Designing a minibinder for a Segatella acyl carrier protein

The target is an acyl carrier protein from Segatella, or possibly one domain of it. The site spans short helices and their adjoining loops, where acidic residues mingle with hydrophobic ones. Our binder is a helical protein of 79 residues.

Target sequence: MEEKVIELIARVLNVPTTEIDMDTEIGEPDEWDSLHNVEIISQLEKEFNVKITSDMIMDLEDVSDIVSLIEDLTE

Starting binder: SAATEVISLMKEAIDEDAGRFSPEIVERGKSLVTEIVNKVAAQLKAEGEPVTVDSLLEAVARRSGKMFAKLAERVMASR

Here is the predicted structure of the unmutated complex.
Amino acid sequence: MEEKVIELIARVLNVPTTEIDMDTEIGEPDEWDSLHNVEIISQLEKEFNVKITSDMIMDLEDVSDIVSLIEDLTE
Amino acid sequence: SAATEVISLMKEAIDEDAGRFSPEIVERGKSLVTEIVNKVAAQLKAEGEPVTVDSLLEAVARRSGKMFAKLAERVMASR
């Protein structure tokens, strides 16, 4: 799960996957701005067939939180 | 209202960045701005805090799960 989420984030941001890890905060790379984050959320929903609400988004701080959210929504 | 003005300002900022994204992503971003700003304004009101354009922008930067932190900071800087 971690690898899939990290690869998706790196692809949307157009950065090497080596720049993204579980401890990376949302918005930490300069490329990770608000619209890229909306794109990431949208692609996560499509990839994992889940719905991510604004309340869920407001609780996220880093990549590990995103992975945990997807794991919760898929199981 | 302060929430209405903040939403408008942040949607304008989204439009400045929109050229690299699909219309669908831009519209979802605007929808999320509306939802999150209204939720943060309700939080401030429930906490007894003033709800002004400036206080709401600052709170959105901190409470949006980083989603709109950079956008809100940019709007604050342009005021």
């Amino acid at each position: 799960m971690e690898e899939k989420v990290i690869e998706l984030i790196a692809r949307v941001l157009n950065v090497p996957t080596t720049e993204i890890d579980m401890d990376t905060e949302i918005g930490e790379p300069d490329e990770w701005d608000s619209l890229h984050n909306v794109e990431i959320i949208s692609q996560l929903e499509k990839e994992f067939n889940v719905k991510i609400t604004s309340d869920m988004i407001m609780d996220l701080e880093d990549v590990s939180d995103i992975v945990s959210l997807i794991e919760d929504l898929t199981e | 209202s302060a929430a209405t003005e903040v939403i408008s300002l942040m949607k304008e900022a989204i439009d400045e960045d929109a050229g690299r994204f699909s219309p669908e992503i831009v519209e979802r971003g605007k929808s999320l701005v509306t939802e999150i700003v209204n939720k943060v304004a309700a939080q401030l009101k429930a906490e007894g805090e003033p709800v002004t354009v400036d206080s709401l922008l600052e709170a959105v930067a901190r409470r949006s799960g980083k989603m709109f932190a950079k956008l809100a900071e940019r709007v604050m800087a342009s005021r």

All structures and binding effects here are computed estimates, and none has been tested experimentally. Each variant is made from the running best and compared with it, beginning with the starting binder.

1. Q: What do R20->Y, I25->E and R63->E do together? A: They are predicted to destabilize the complex severely. In the binder's second helix, I25 rests against target V38 and E39. Glutamate gives up V38 and brings a negative charge near E39, a likely penalty, though this variant cannot isolate it. Binder positions 20 and 63 have little or no target contact before or after.

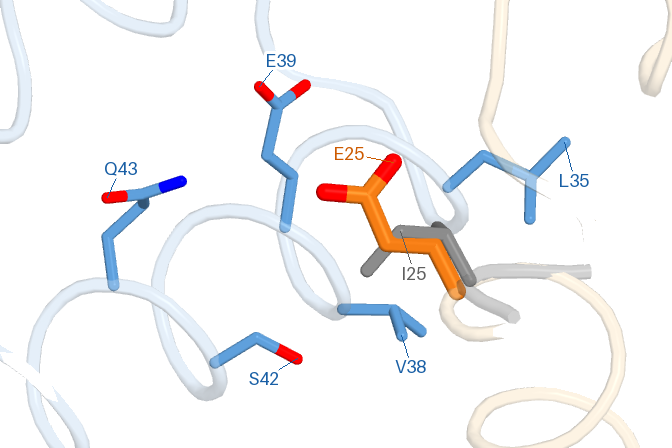
I25->E near target V38 and E39, with the old side chain in gray, the new one in orange and target residues in blue. These views use one predicted model apiece and draw its polar contacts as dashes; the description keeps to bonds found in a majority of the models.

2. Q: How does R28->N fare in the second helix? A: It scores below the running best. The arginine lies against target V38, forms a salt bridge with E45 and hydrogen-bonds to the I52 backbone. Asparagine only grazes V38 and S42, and is probably too short to reach those polar partners.

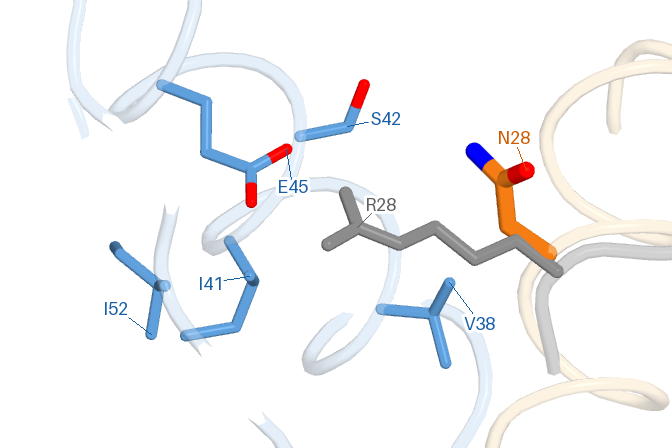
R28->N with target V38, S42, E45 and I52.

3. Q: What about L32->E, one turn further along? A: The modelled interface deteriorates. Leucine nestles against target S54 and I57, whereas glutamate keeps only a hydrogen bond to S54. That bond seems a poor exchange for hydrophobic contact.

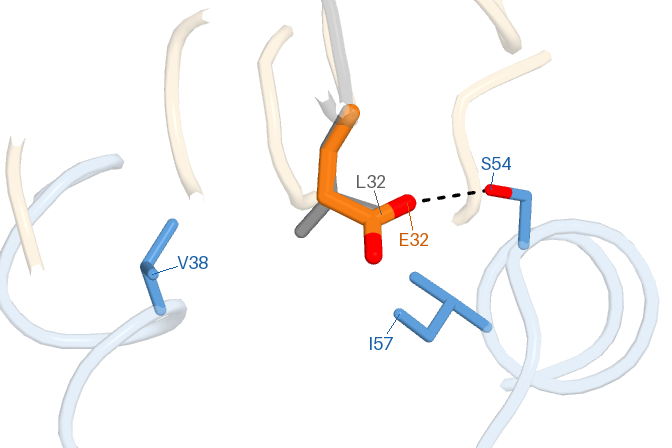
L32->E with target V38, S54 and I57.

4. Q: What happens with R20->M, L32->W and L71->A? A: This variant is predicted to bind worse. Tryptophan keeps target I57 and reaches V38 and I41, but loses S54. Binder position 20 stays free of steady contact, and position 71 still only brushes target S34. The contacts offer no clear explanation, and no single replacement can be blamed.

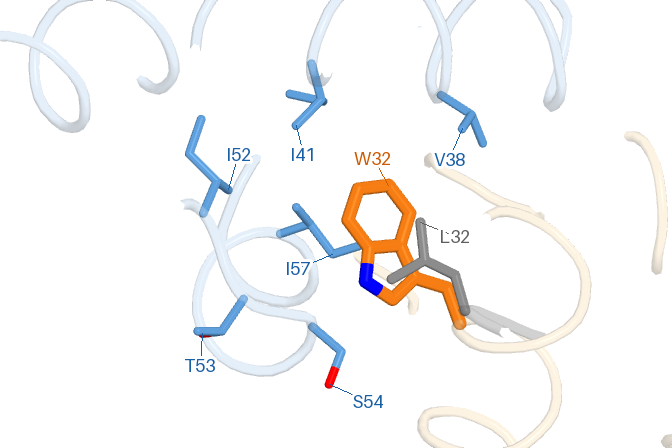
L32->W with target V38, I41, S54 and I57.

5. Q: How do F21->M, K66->Y and L71->H compare? A: The trio is predicted to diminish binding. At binder loop position 21, methionine keeps target L35 but swaps H36 for E39. In another binder loop, Y66 trades the salt bridge with target E25 for contact with E61. Binder H71 gains a hydrogen bond to target S34, while K70 loses its links to target G27's surface and the P29 backbone. Their separate effects are unresolved.

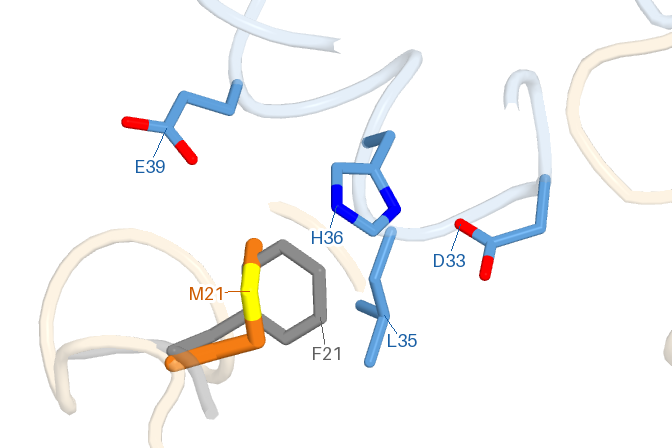
F21->M with target L35, H36 and E39.

6. Q: What follows from E35->Y, G65->W and L71->S? A: The modelled interface deteriorates. Binder Y35 exchanges a hydrogen bond to target S54 for one to D55. In the binder loop, W65 settles against target I57 and M58, which glycine only skimmed, while S71 remains marginal. Binder K39 loses its salt bridge with target D55, so the added bulk may cost more than it supplies.

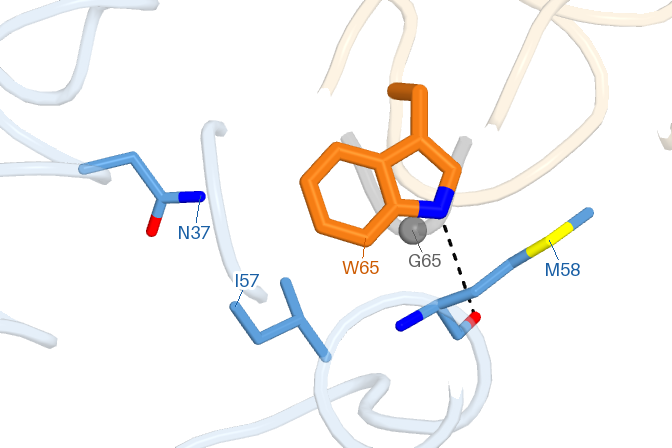
G65->W with target N37, I57 and M58, the old binder overlaid on the new pose.

7. Q: What does R28->E do? A: It is predicted to destabilize the complex. Glutamate still touches target V38, but the I52 backbone bond disappears, and the salt bridge with E45 becomes a meeting of like charges. Together with the asparagine result, this suggests that the position needs reach and positive charge.

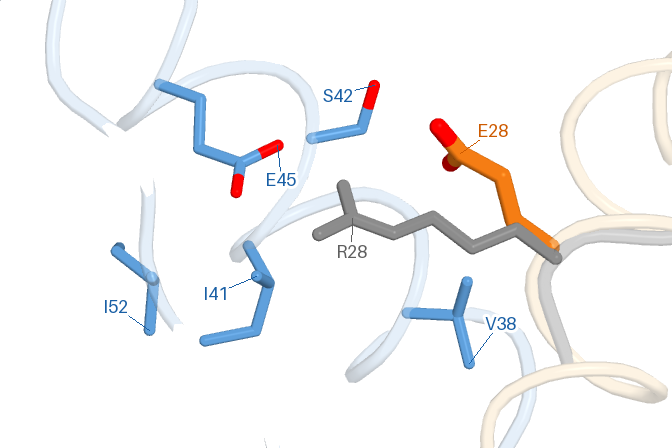
R28->E with target V38, E45 and I52.

8. Q: And S64->Y, in the loop before the fourth helix? A: It scores about level with the running best and is not kept. Tyrosine leans on target M58, which serine merely brushed. Binder K66 gains a backbone hydrogen bond with target L60 but loses its E25 salt bridge, and binder M67 loses target V38. Gains and losses may cancel.

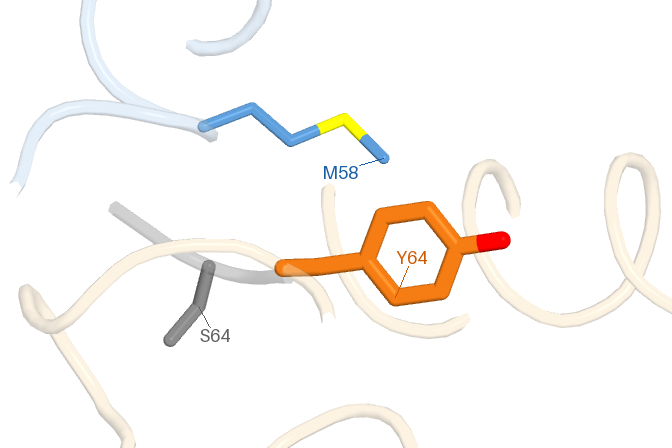
S64->Y beside target M58, the old binder overlaid on the new pose.

9. Q: What is the effect of I36->T in the second helix? A: The variant is predicted to bind worse. Isoleucine fits against target S54 and M58, and the smaller, more polar threonine hardly reaches either. Lost hydrophobic contact with M58 is the likelier cause, since the previous variant loses this position's S54 contact with no clear penalty.

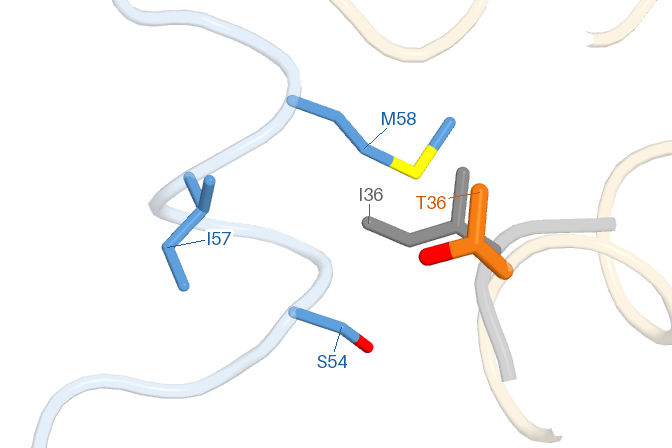
I36->T with target S54, I57 and M58.

10. Q: How do F21->T, K70->L and L71->Y fare? A: They score below the running best. From the binder's fourth helix, K70 hydrogen-bonds to the backbone of target G27, P29, D30 and W32. Leucine's side chain cannot donate such bonds, a plausible cost, though not an isolated one. Binder T21 also loses target H36, while Y71 makes fuller contact with target S34.

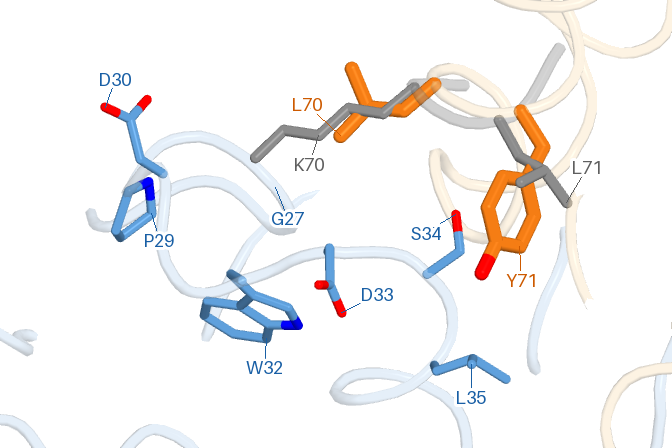
K70->L and L71->Y with target G27, P29, D30, W32, D33 and S34.

11. Q: What comes of D17->Q, F21->S and L71->I? A: Predicted binding is essentially unchanged, so the running best stays. Glutamine in the binder's first helix removes a negative charge near target D33, and I71 sits more firmly on target S34. Binder S21 loses target H36 and nearly all contact with L35. These effects may offset one another, or each may matter little.

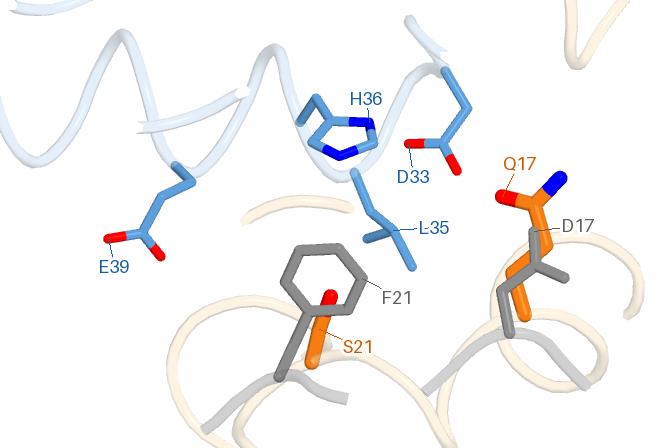
F21->S and D17->Q with target D33, L35 and H36.

12. Q: What does M67->R do in the fourth helix? A: It is predicted to diminish binding sharply. Methionine touches target N37, V38 and I57, and its backbone hydrogen-bonds to S34. Arginine instead contacts I26, I57 and M58 and bonds to the backbone of I57, M58 and L60. Leaving S34 and N37 may outweigh those new bonds, and the long, charged side chain may suit this partly hydrophobic spot poorly.

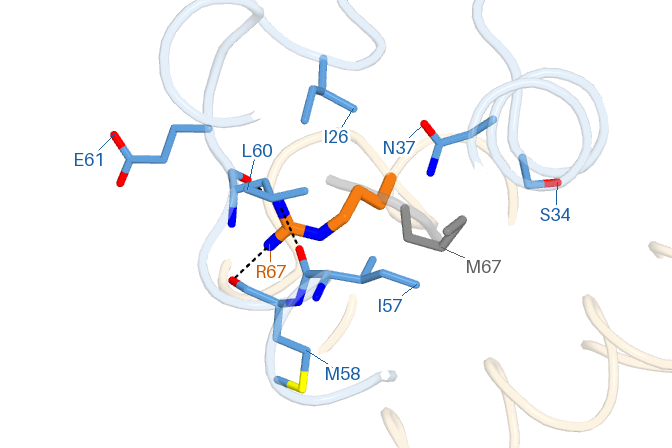
M67->R with target I26, S34, N37, I57, M58 and L60.

13. Q: And M67->Q at the same position? A: The modelled interface improves, and this variant becomes the running best. Glutamine loses target V38 but keeps the backbone bond to S34 and the contacts with N37 and I57. Its amide adds hydrogen bonds to N37 and the S34 backbone. Close to methionine in length, it seems to fill the same space while satisfying nearby polar groups.

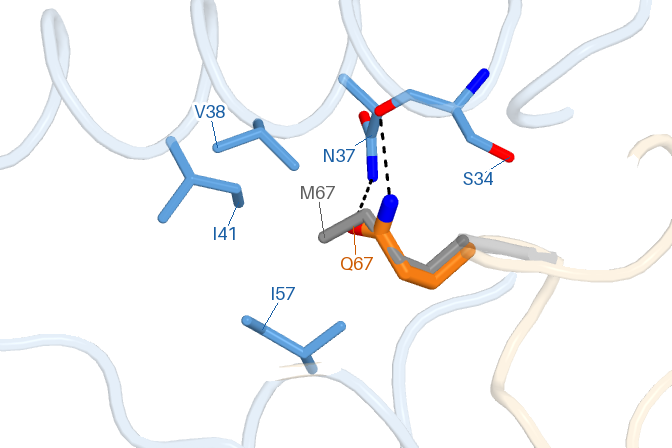
M67->Q with target S34, N37, V38 and I57.

14. Q: What happens with E35->T, K39->V and Q67->S? A: The variant scores far below the running best. In the binder's second helix, T35 loses the hydrogen bond to target S54, and V39 loses the D55 salt bridge while still touching M58. Binder S67 bonds to target N37 but gives up I57 and the side-chain bond to the S34 backbone. Each shorter side chain sheds something, so the cost may be shared.

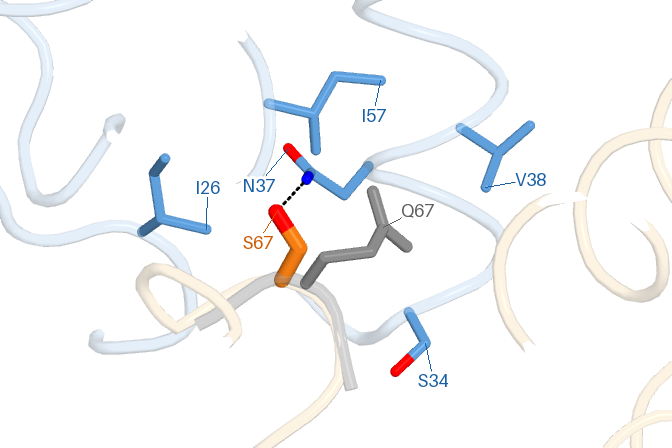
Q67->S with target S34, N37 and I57.

15. Q: How do S8->A, F21->H and K66->G compare? A: They are predicted to boost binding, and all are carried into the running best. Binder H21 preserves a ring against target L35 and H36. Binder G66 gives up the salt bridge with target E25 and most contact with I26, while position 8, in the first helix, has no steady contact either way. Binder L71 now rests on target S34. Glycine might let the loop settle, but the contacts neither explain the gain nor single out a replacement.

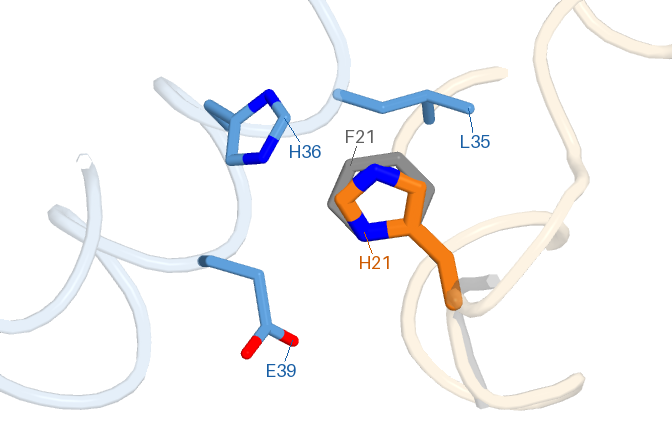
F21->H with target L35, H36 and E39.

16. Q: What does I25->T do? A: It is predicted to destabilize the complex greatly. Threonine touches target V38 and E39 just as isoleucine does, so the contacts alone do not explain the drop. Glutamate here also belonged to a much poorer variant, which suggests that hydrophobic bulk beside V38 matters.

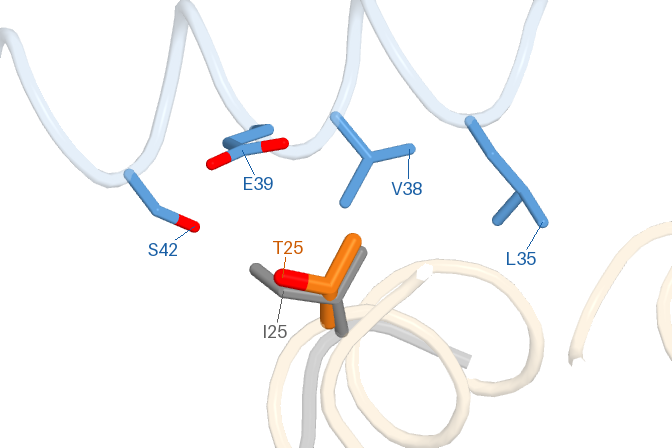
I25->T with target L35, V38, E39 and S42.

The overall best is variant 15, carrying S8->A, F21->H, K66->G and M67->Q. It scores far above the starting binder, and its interface is modelled with confidence.

Final binder: SAATEVIALMKEAIDEDAGRHSPEIVERGKSLVTEIVNKVAAQLKAEGEPVTVDSLLEAVARRSGGQFAKLAERVMASR

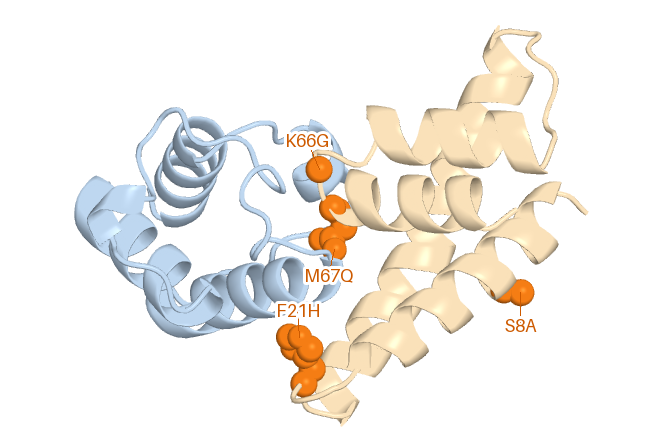
The final complex, with the target in pale blue, the binder in pale orange and side chains that differ from the start as orange spheres.

So what does this target want? The predictions favor a binder whose second helix presents hydrophobic side chains: I25 against target V38, L32 against I57 and I36 against M58. They also favor arginine at binder position 28, reaching target E45 and the I52 backbone, and glutamine at 67, bonding to target S34 and N37 while touching I57.

The evidence is less direct for keeping binder K70 against the target's loop backbone, K39 beside target D55 and E35 beside target S54, because these changed only in combinations. The same caution applies to binder H21 and G66.

The predictions argue against acidic residues facing target E39 or E45, polar replacements at binder positions 25, 32 and 36, and arginine at 67. Added aromatic bulk at binder positions 32, 64 and 65 makes new contacts, but none of those variants is predicted to bind better.